Scientist: Which surface does this antibody Fv cover on its target, the molybdopterin synthase sulfur carrier subunit from Bacillales?

The target sequence is: MISILFFAQLQESMGQAQMEVPLAGKTVAEVKAWLEKEYPLLSLGQVMTAVNEEFARDQTIVNEGDQVAFIPPISGG

The starting design is: VH: QVQLVQSGAEVKKPGASVKVSCKASGYKSLLSTIHWVRQAPGQGLEWMGRIFIIDGTAKYAPRLQDRVTMTRDTSTSTVYMELSSLRSEDTAVYYCARWEYDPDTETVVWGQGTTVTVSS VL: DVVMTQSPLSLPVTLGQPASISCKSSQSLVDKNGDIALNWFQQRPGQSPRRLIYKASIRDSGVPDRFSGSGSGTDFTLKISRVEAEDVGVYYCMQNLKGRLTFGQGTRLEIK

Backbone model:
Amino acid sequence: MISILFFAQLQESMGQAQMEVPLAGKTVAEVKAWLEKEYPLLSLGQVMTAVNEEFARDQTIVNEGDQVAFIPPISGG
Amino acid sequence: QVQLVQSGAEVKKPGASVKVSCKASGYKSLLSTIHWVRQAPGQGLEWMGRIFIIDGTAKYAPRLQDRVTMTRDTSTSTVYMELSSLRSEDTAVYYCARWEYDPDTETVVWGQGTTVTVSS
Amino acid sequence: DVVMTQSPLSLPVTLGQPASISCKSSQSLVDKNGDIALNWFQQRPGQSPRRLIYKASIRDSGVPDRFSGSGSGTDFTLKISRVEAEDVGVYYCMQNLKGRLTFGQGTRLEIK
């Protein structure tokens, strides 16, 4: 189990700030793909990812108990 | 652009508390962390803790965790570090440093430093 | 705790000559992203620290190419190919695994 945290407009789109999913052992990219399939209106192509408050790349593997935050970009500088 | 401006120098007596501010401007990413690092006269750099800006989660150095608190005010883009039960050993320059991540780069900017003097 | 050990602690150098600073960590600095969590900072007299190198070998923006970093595992080196007068100051290695920072003791570089 991992915790996914949604911020700003992502939180609004999901209607919730947090969810638990059984995706331990997957990459960040696989987590994003699973979410976009389960929630077709969600777009995660331009978000930045933090795992346990540290920047994470799409290839980073998430582990049991990790917190995965998706943070949308700030437009306009 | 990113600039960090810290509050002014402080003189405190032992047993008092100090609260140093660090105001950010010109940043481009919410994926950022403010670290606090202090430097006693003639000494090296000592990490005090950090605060994750998006949710305000803080982690502290074990030696200081009983006396340090870090908070943020998102409406003013300001982070605060409060150190209580001051001792003469707490005399130092206190720095904030911001790590900011965007898709292609990682940047680090330091504040100008705040001198805190603890003397009787 | 990750311990960072620098050598030498004092480094007198002739202007125009190379300088080399060693940093050893008590454990591997490879993070979850596969990056090396090793940084080099410069602190000139009376100034805030400035990052020179991150991820062991990447020069930060605006850092002259005479500065280079190398190493892997637990052994790291900062090199200055030709020391200039403006390079006087204290140099720190720093690890940042899991968002916690640990600095080396510092190396004071002076022109002799």
């Amino acid at each position: 189990m991992i915790s996914i945290l949604f911020f700003a407009q992502l939180q609004e789109s999901m209607g919730q700030a947090q969810m638990e999913v059984p995706l331990a052992g997957k990459t960040v990219a696989e987590v994003k793909a699973w979410l976009e399939k389960e929630y077709p209106l969600l777009s995660l192509g331009q978000v930045m990812t933090a795992v346990n408050e540290e920047f994470a790349r799409d290839q980073t593997i998430v582990n049991e108990g990790d917190q995965v935050a998706f943070i949308p970009p700030i437009s306009g500088g | 652009q990113v600039q960090l401006v810290q509050s002014g120098a402080e003189v405190k007596k032992p047993g008092a508390s100090v609260k140093v501010s660090c105001k950010a401007s010109g940043y481009k990413s919410l994926l950022s962390t403010i670290h606090w690092v202090r430097q006693a006269p003639g000494q090296g750099l000592e990490w005090m803790g950090r605060i994750f800006i998006i949710d305000g989660t803080a982690k502290y150095a074990p030696r200081l965790q009983d006396r340090v608190t870090m908070t943020r005010d998102t409406s003013t883009s300001t982070v605060y570090m409060e150190l209580s039960s001051l001792r003469s050993e707490d005399t130092a320059v206190y720095y904030c440093a911001r790590w900011e991540y965007d898709p292609d780069t990682e940047t680090v900017v330091w504040g100008q430093g705040t001198t805190v003097t603890v003397s009787s | 705790d990750v311990v960072m050990t620098q050598s030498p602690l004092s480094l007198p150098v002739t202007l125009g000559q190379p300088a080399s600073i060693s940093c050893k960590s008590s454990q591997s600095l490879v993070d979850k992203n596969g990056d090396i969590a090793l940084n080099w900072f410069q602190q000139r007299p009376g100034q805030s620290p400035r990052r020179l190198i991150y991820k062991a070998s990447i020069r930060d923006s605006g850092v002259p190419d005479r500065f280079s970093g190398s190493g892997s595992g637990t052994d790291f080196t900062l090199k200055i190919s030709r020391v200039e007068a403006e390079d006087v100051g204290v140099y720190y290695c720093m690890q940042n695994l899991k968002g916690r920072l640990t600095f080396g003791q510092g190396t004071r570089l002076e022109i002799k």

Colleague: It covers a hydrophobic patch made of target F7, M48, F55, I71 and I74, and a polar loop carrying target E53, E54, R57 and T60. VH meets the patch and E53, while VL lies along the loop. Numbering is sequential along each chain. All structures and binding verdicts here come from computation, with no experiment behind them.

Scientist: What does VH L30M, in CDR-H1, do?

Colleague: It is predicted to bind more tightly and becomes the incumbent, the design to beat. Leucine rests against target I74, whereas methionine reaches both I71 and I74, and VH I54 also picks up target I71. The longer, flexible side chain probably covers the hydrophobic patch more fully.

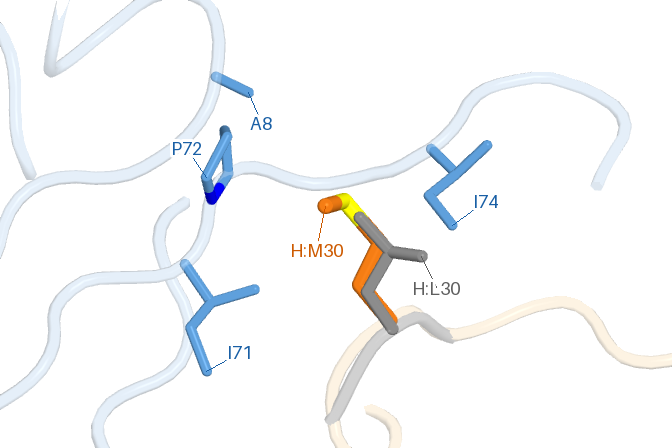
VH L30M is shown near target I71 and I74, with the old side chain gray, the new one orange and target residues blue. The close-ups each come from a single predicted structure, whose polar contacts are dashed; only those that persist from model to model count as bonds in the text.

Scientist: And VL G99K, in CDR-L3?

Colleague: That candidate is far inferior by the score. The glycine backbone hydrogen-bonds to target E54, and with lysine the Fv cannot be placed reliably. A positive charge looks attractive beside glutamate, but the loop may need glycine's small size or backbone freedom.

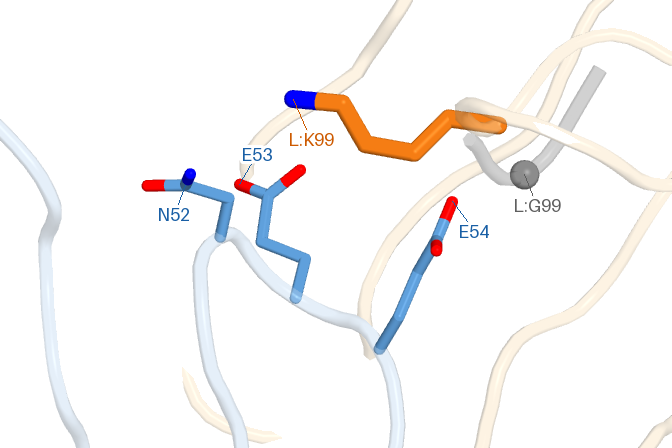
VL G99K is shown beside target N52, E53 and E54.

Scientist: What about VH Y101R/VL K98R, in CDR-H3 and CDR-L3?

Colleague: Predicted binding is much weaker. VH Y101 lies against target F55, while VL K98 only grazes target E54. No dependable arrangement emerges for the arginines. Losing the aromatic contact is a plausible cause, though the mutations cannot be judged separately.

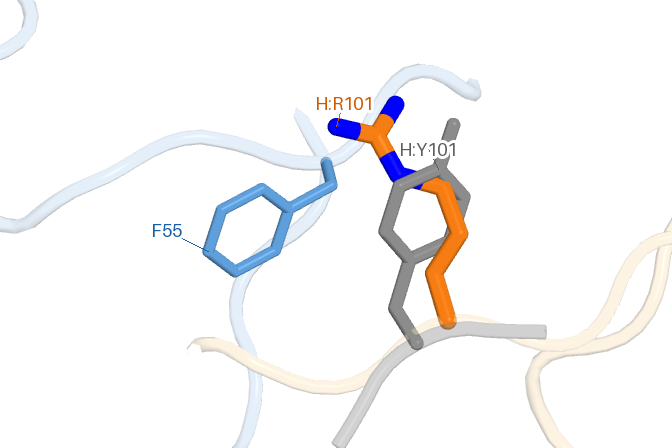
VH Y101R is shown with target F55.

Scientist: How does VL K32E, in CDR-L1, fare?

Colleague: By the score, it is far inferior. In the incumbent, the lysine touches target V51 and T60 and forms a salt bridge with D66. Glutamate's contacts are uncertain, but a negative charge near that aspartate would probably be repelled.

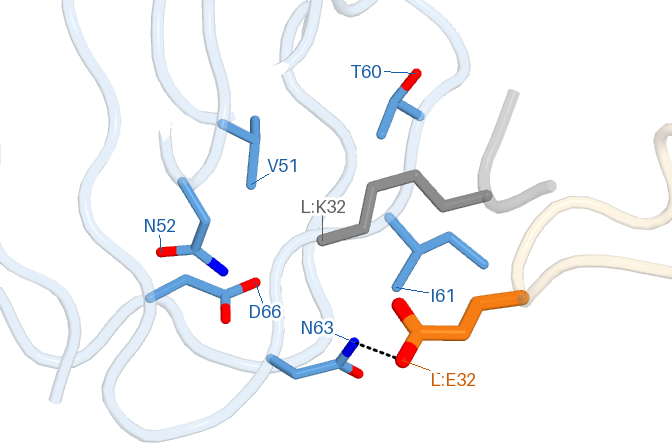
VL K32E is shown among target V51, T60 and D66.

Scientist: What happens with VH R50Y/VL K32I, in CDR-H2 and CDR-L1?

Colleague: This pair is superior by the score and joins VH M30 in the incumbent. VH Y50 replaces arginine's salt bridge to target E53 with a hydrogen bond and packing. VL I32 gives up target V51 and D66, keeps T60 and gains E54, while VL G99 loses its hydrogen bond. Closer packing may outweigh the lost salt bridges, but neither mutation can take sole credit. The bridge to target D66 is evidently dispensable here.

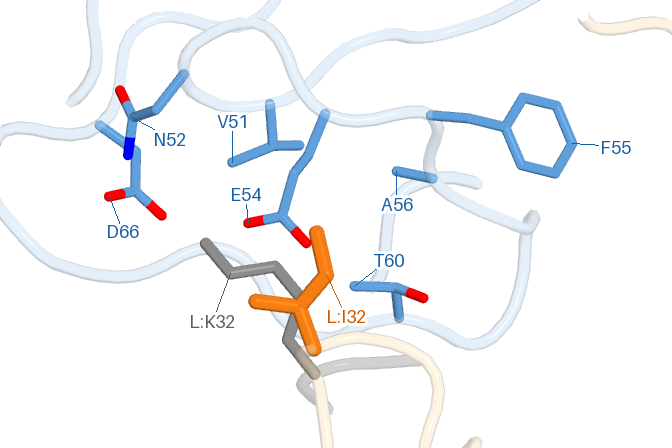
VL K32I is shown with target V51, E54, T60 and D66.

Scientist: And VH M30L/VL N33D, in CDR-H1 and CDR-L1?

Colleague: It is predicted to bind far more weakly. VH M30 touches target I74. VL N33 hydrogen-bonds to T60 and the backbone of F55 and R57 on the target, and also leans on R57. The candidate has no trustworthy placement. Aspartate lacks asparagine's hydrogen-bond donor, which could break that network, and returning to leucine may add to the cost.

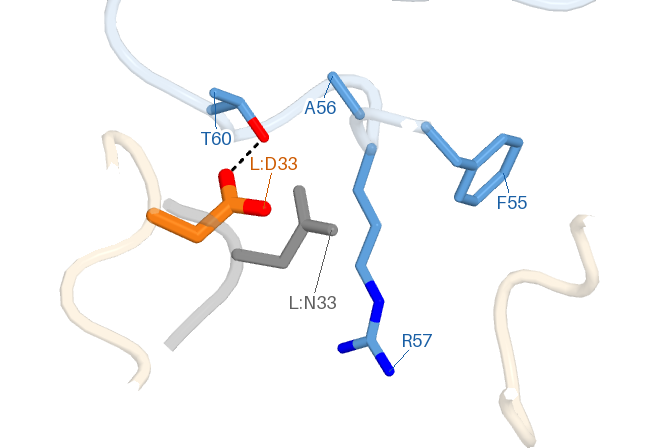
VL N33D is shown beside target F55, R57 and T60.

Scientist: What comes of VH L31G/T57Y, in CDR-H1 and CDR-H2?

Colleague: The candidate is far inferior by the score. VH L31 nestles among target M48, F55 and I71, and VH T57 meets target E53. The new contacts cannot be read with confidence. Glycine could leave a hydrophobic gap, tyrosine could crowd the loop, or both.

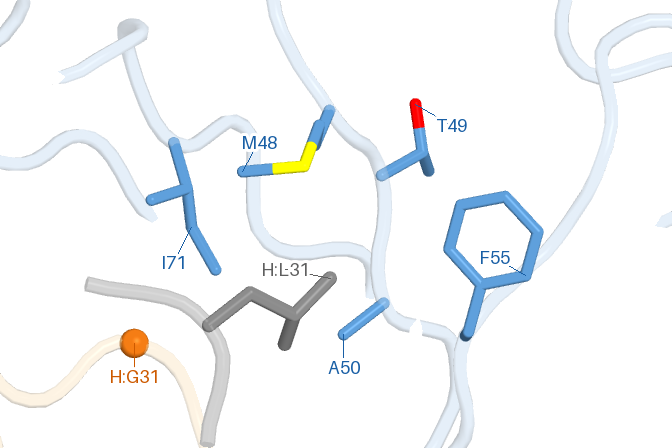
VH L31G is laid onto the earlier design's pose, near target M48, F55 and I71.

Scientist: How about VH Y50W, in CDR-H2?

Colleague: Much weaker binding is predicted. Tyrosine both presses against and hydrogen-bonds to target E53, whereas tryptophan yields no convincing complex. Its larger ring lacks the hydroxyl and may be unable to reach E53 as tyrosine or the flexible arginine does.

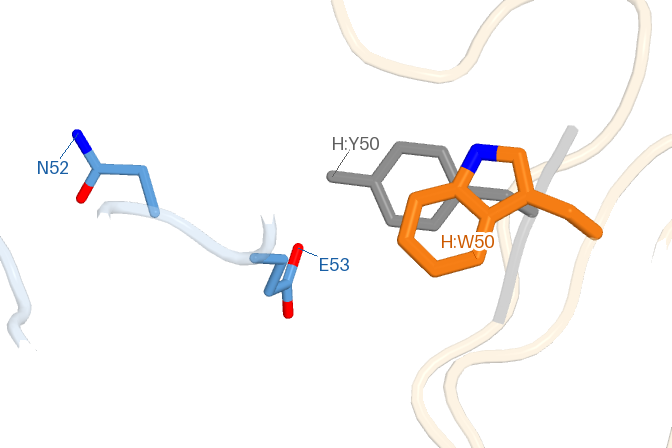
VH Y50W is shown with target N52 and E53.

Scientist: And VH D55L/VL N33Y, in CDR-H2 and CDR-L1?

Colleague: It is far inferior to the incumbent by the score. VH D55 sits against target F7, and VL N33 bonds to the target loop, but where their replacements settle is unclear. Leucine seems reasonable beside phenylalanine, whereas a bulky tyrosine could disrupt the loop's hydrogen bonds. Still, either mutation could be responsible.

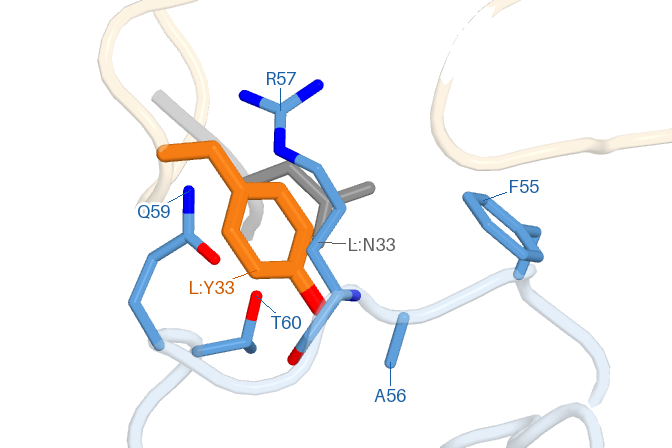
VL N33Y is laid onto the earlier design's pose, near target F55, R57 and T60.

Scientist: What does VH D102G do in CDR-H3?

Colleague: It is predicted to bind more weakly. Aspartate and glycine both merely brush target M48 and F55, so the contacts do not explain the loss. Glycine might make the CDR too flexible.

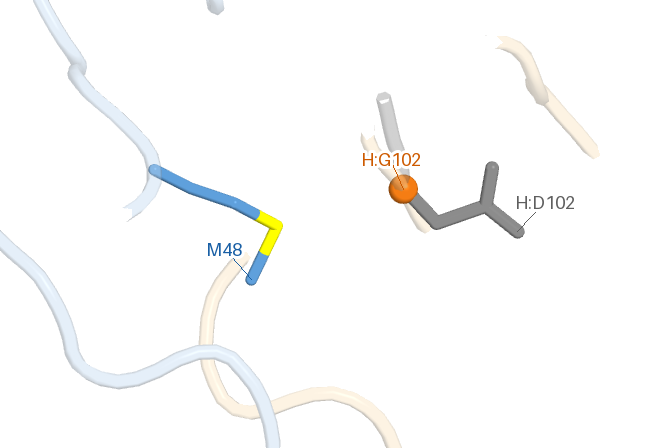
VH D102G is shown with target M48.

Scientist: What about VH M30P/I54P, in CDR-H1 and CDR-H2?

Colleague: Tighter binding is predicted, and both prolines enter the incumbent. VH P30 keeps target I74 and adds M48, while VH P54 keeps target I71 and lets go of F7. Proline offers a compact nonpolar ring and restricts the backbone, so it may hold these loops against the patch. Each mutation's share is unknown.

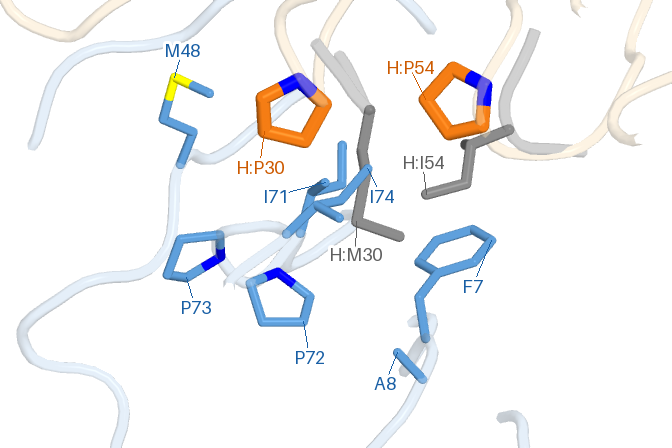
VH M30P/I54P is shown with target F7, M48, I71 and I74.

Scientist: How does VH L31A, in CDR-H1, compare?

Colleague: It is inferior by the score. Alanine retains target M48 and F55 but no longer reaches I71. VH P30 also loses target M48, and VH D55 comes near the similarly charged target E53, although VH F52 gains target F55. Leucine's bulk seems useful for filling this patch, which also fits the glycine candidate.

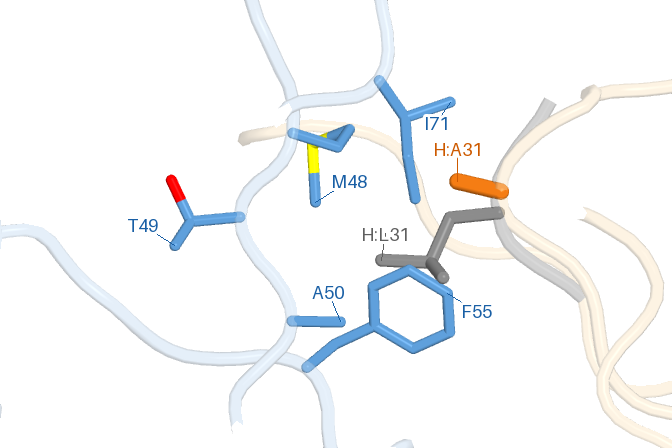
VH L31A is shown among target M48, F55 and I71.

Scientist: And VH D102M/VL N33I, in CDR-H3 and CDR-L1?

Colleague: That pair is predicted to bind far more weakly. VH D102 only skims target M48 and F55, whereas VL N33 bonds to target F55, R57 and T60. The candidate's placement is unreliable, but isoleucine's side chain cannot hydrogen-bond, making it the likelier cause.

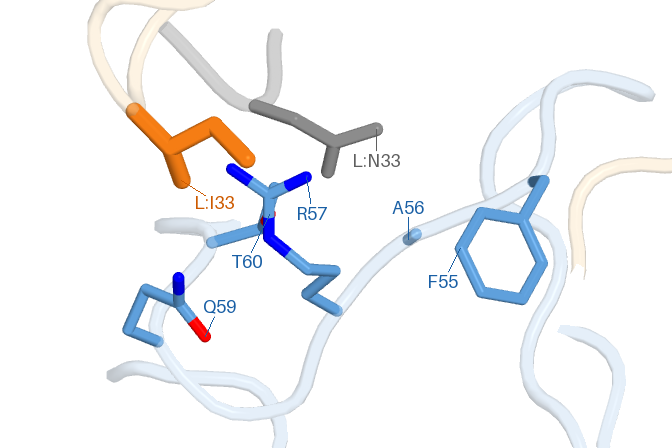
VL N33I is laid onto the earlier design's pose, near target F55, R57 and T60.

Scientist: What does VL N33H do at that CDR-L1 position?

Colleague: By the score, it is far inferior. Histidine still touches target R57 and T60 and hydrogen-bonds to T60, but the bonds to the backbone of F55 and R57 disappear. VL I32 also loses target E54. New backbone bonds from VL K98 and G99 to target E54, and contact between VH P30 and target I71, do not compensate. This single mutation suggests that asparagine's fit to the target backbone is what matters.

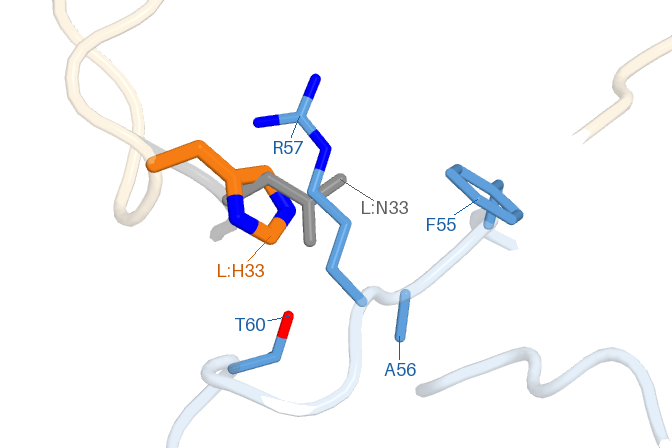
VL N33H is shown beside target F55, R57 and T60.

Scientist: And VH D102M by itself, in CDR-H3?

Colleague: It is about level by the score, so the incumbent stays. Methionine grazes target M48 and loses aspartate's faint contact with F55. VH P103 gains target M48, while VH P30 shifts from target M48 to I71. This tolerance points to VL N33I as the main liability in the earlier pair.

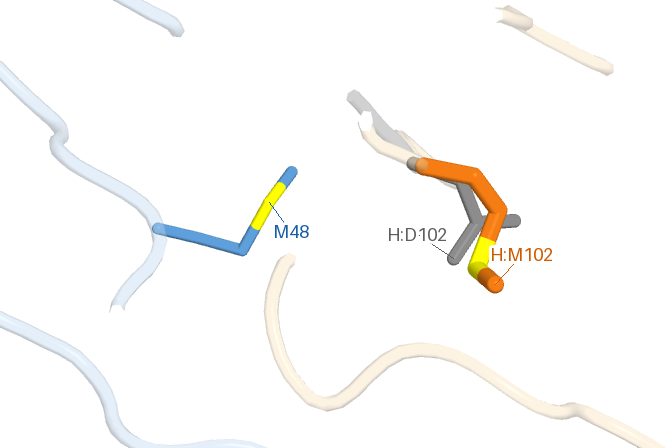
VH D102M is shown with target M48.

Scientist: Which design is best overall?

Colleague: The incumbent carrying VH L30P/R50Y/I54P and VL K32I, which is predicted to bind far more tightly than the start and has a confidently modelled interface.

Its sequence is: VH: QVQLVQSGAEVKKPGASVKVSCKASGYKSPLSTIHWVRQAPGQGLEWMGYIFIPDGTAKYAPRLQDRVTMTRDTSTSTVYMELSSLRSEDTAVYYCARWEYDPDTETVVWGQGTTVTVSS VL: DVVMTQSPLSLPVTLGQPASISCKSSQSLVDINGDIALNWFQQRPGQSPRRLIYKASIRDSGVPDRFSGSGSGTDFTLKISRVEAEDVGVYYCMQNLKGRLTFGQGTRLEIK

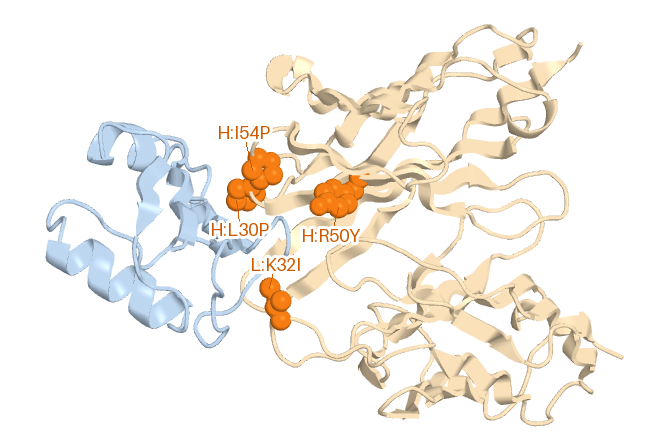
The whole final complex is shown with the target pale blue, the binder pale orange and side chains that differ from the start as orange spheres.

Scientist: So what does this target want from a binder?

Colleague: On the hydrophobic patch, the predictions favor a substantial nonpolar side chain, VH L31, against target M48, F55 and I71, and probably an aromatic VH Y101 against F55. They also favor VH P30 and P54 as a pair, covering target M48, I74 and I71.

Along the polar loop, they favor the small amide of VL N33, which bonds to the target backbone and T60. Every candidate replacing it is far inferior by the score. VH Y50 and VL I32 are favored together, with tyrosine bonding to target E53 and isoleucine lying against E54 and T60. Salt bridges from VH K59 to target E53 and from VL D35 to target R57 appear in the model, though no mutation tests them.

The predictions argue against shrinking VH L31, and against tryptophan at VH 50, glutamate at VL 32 and lysine at VL 99. Even the peripheral VH 102, which accepts aspartate or methionine, disfavors glycine.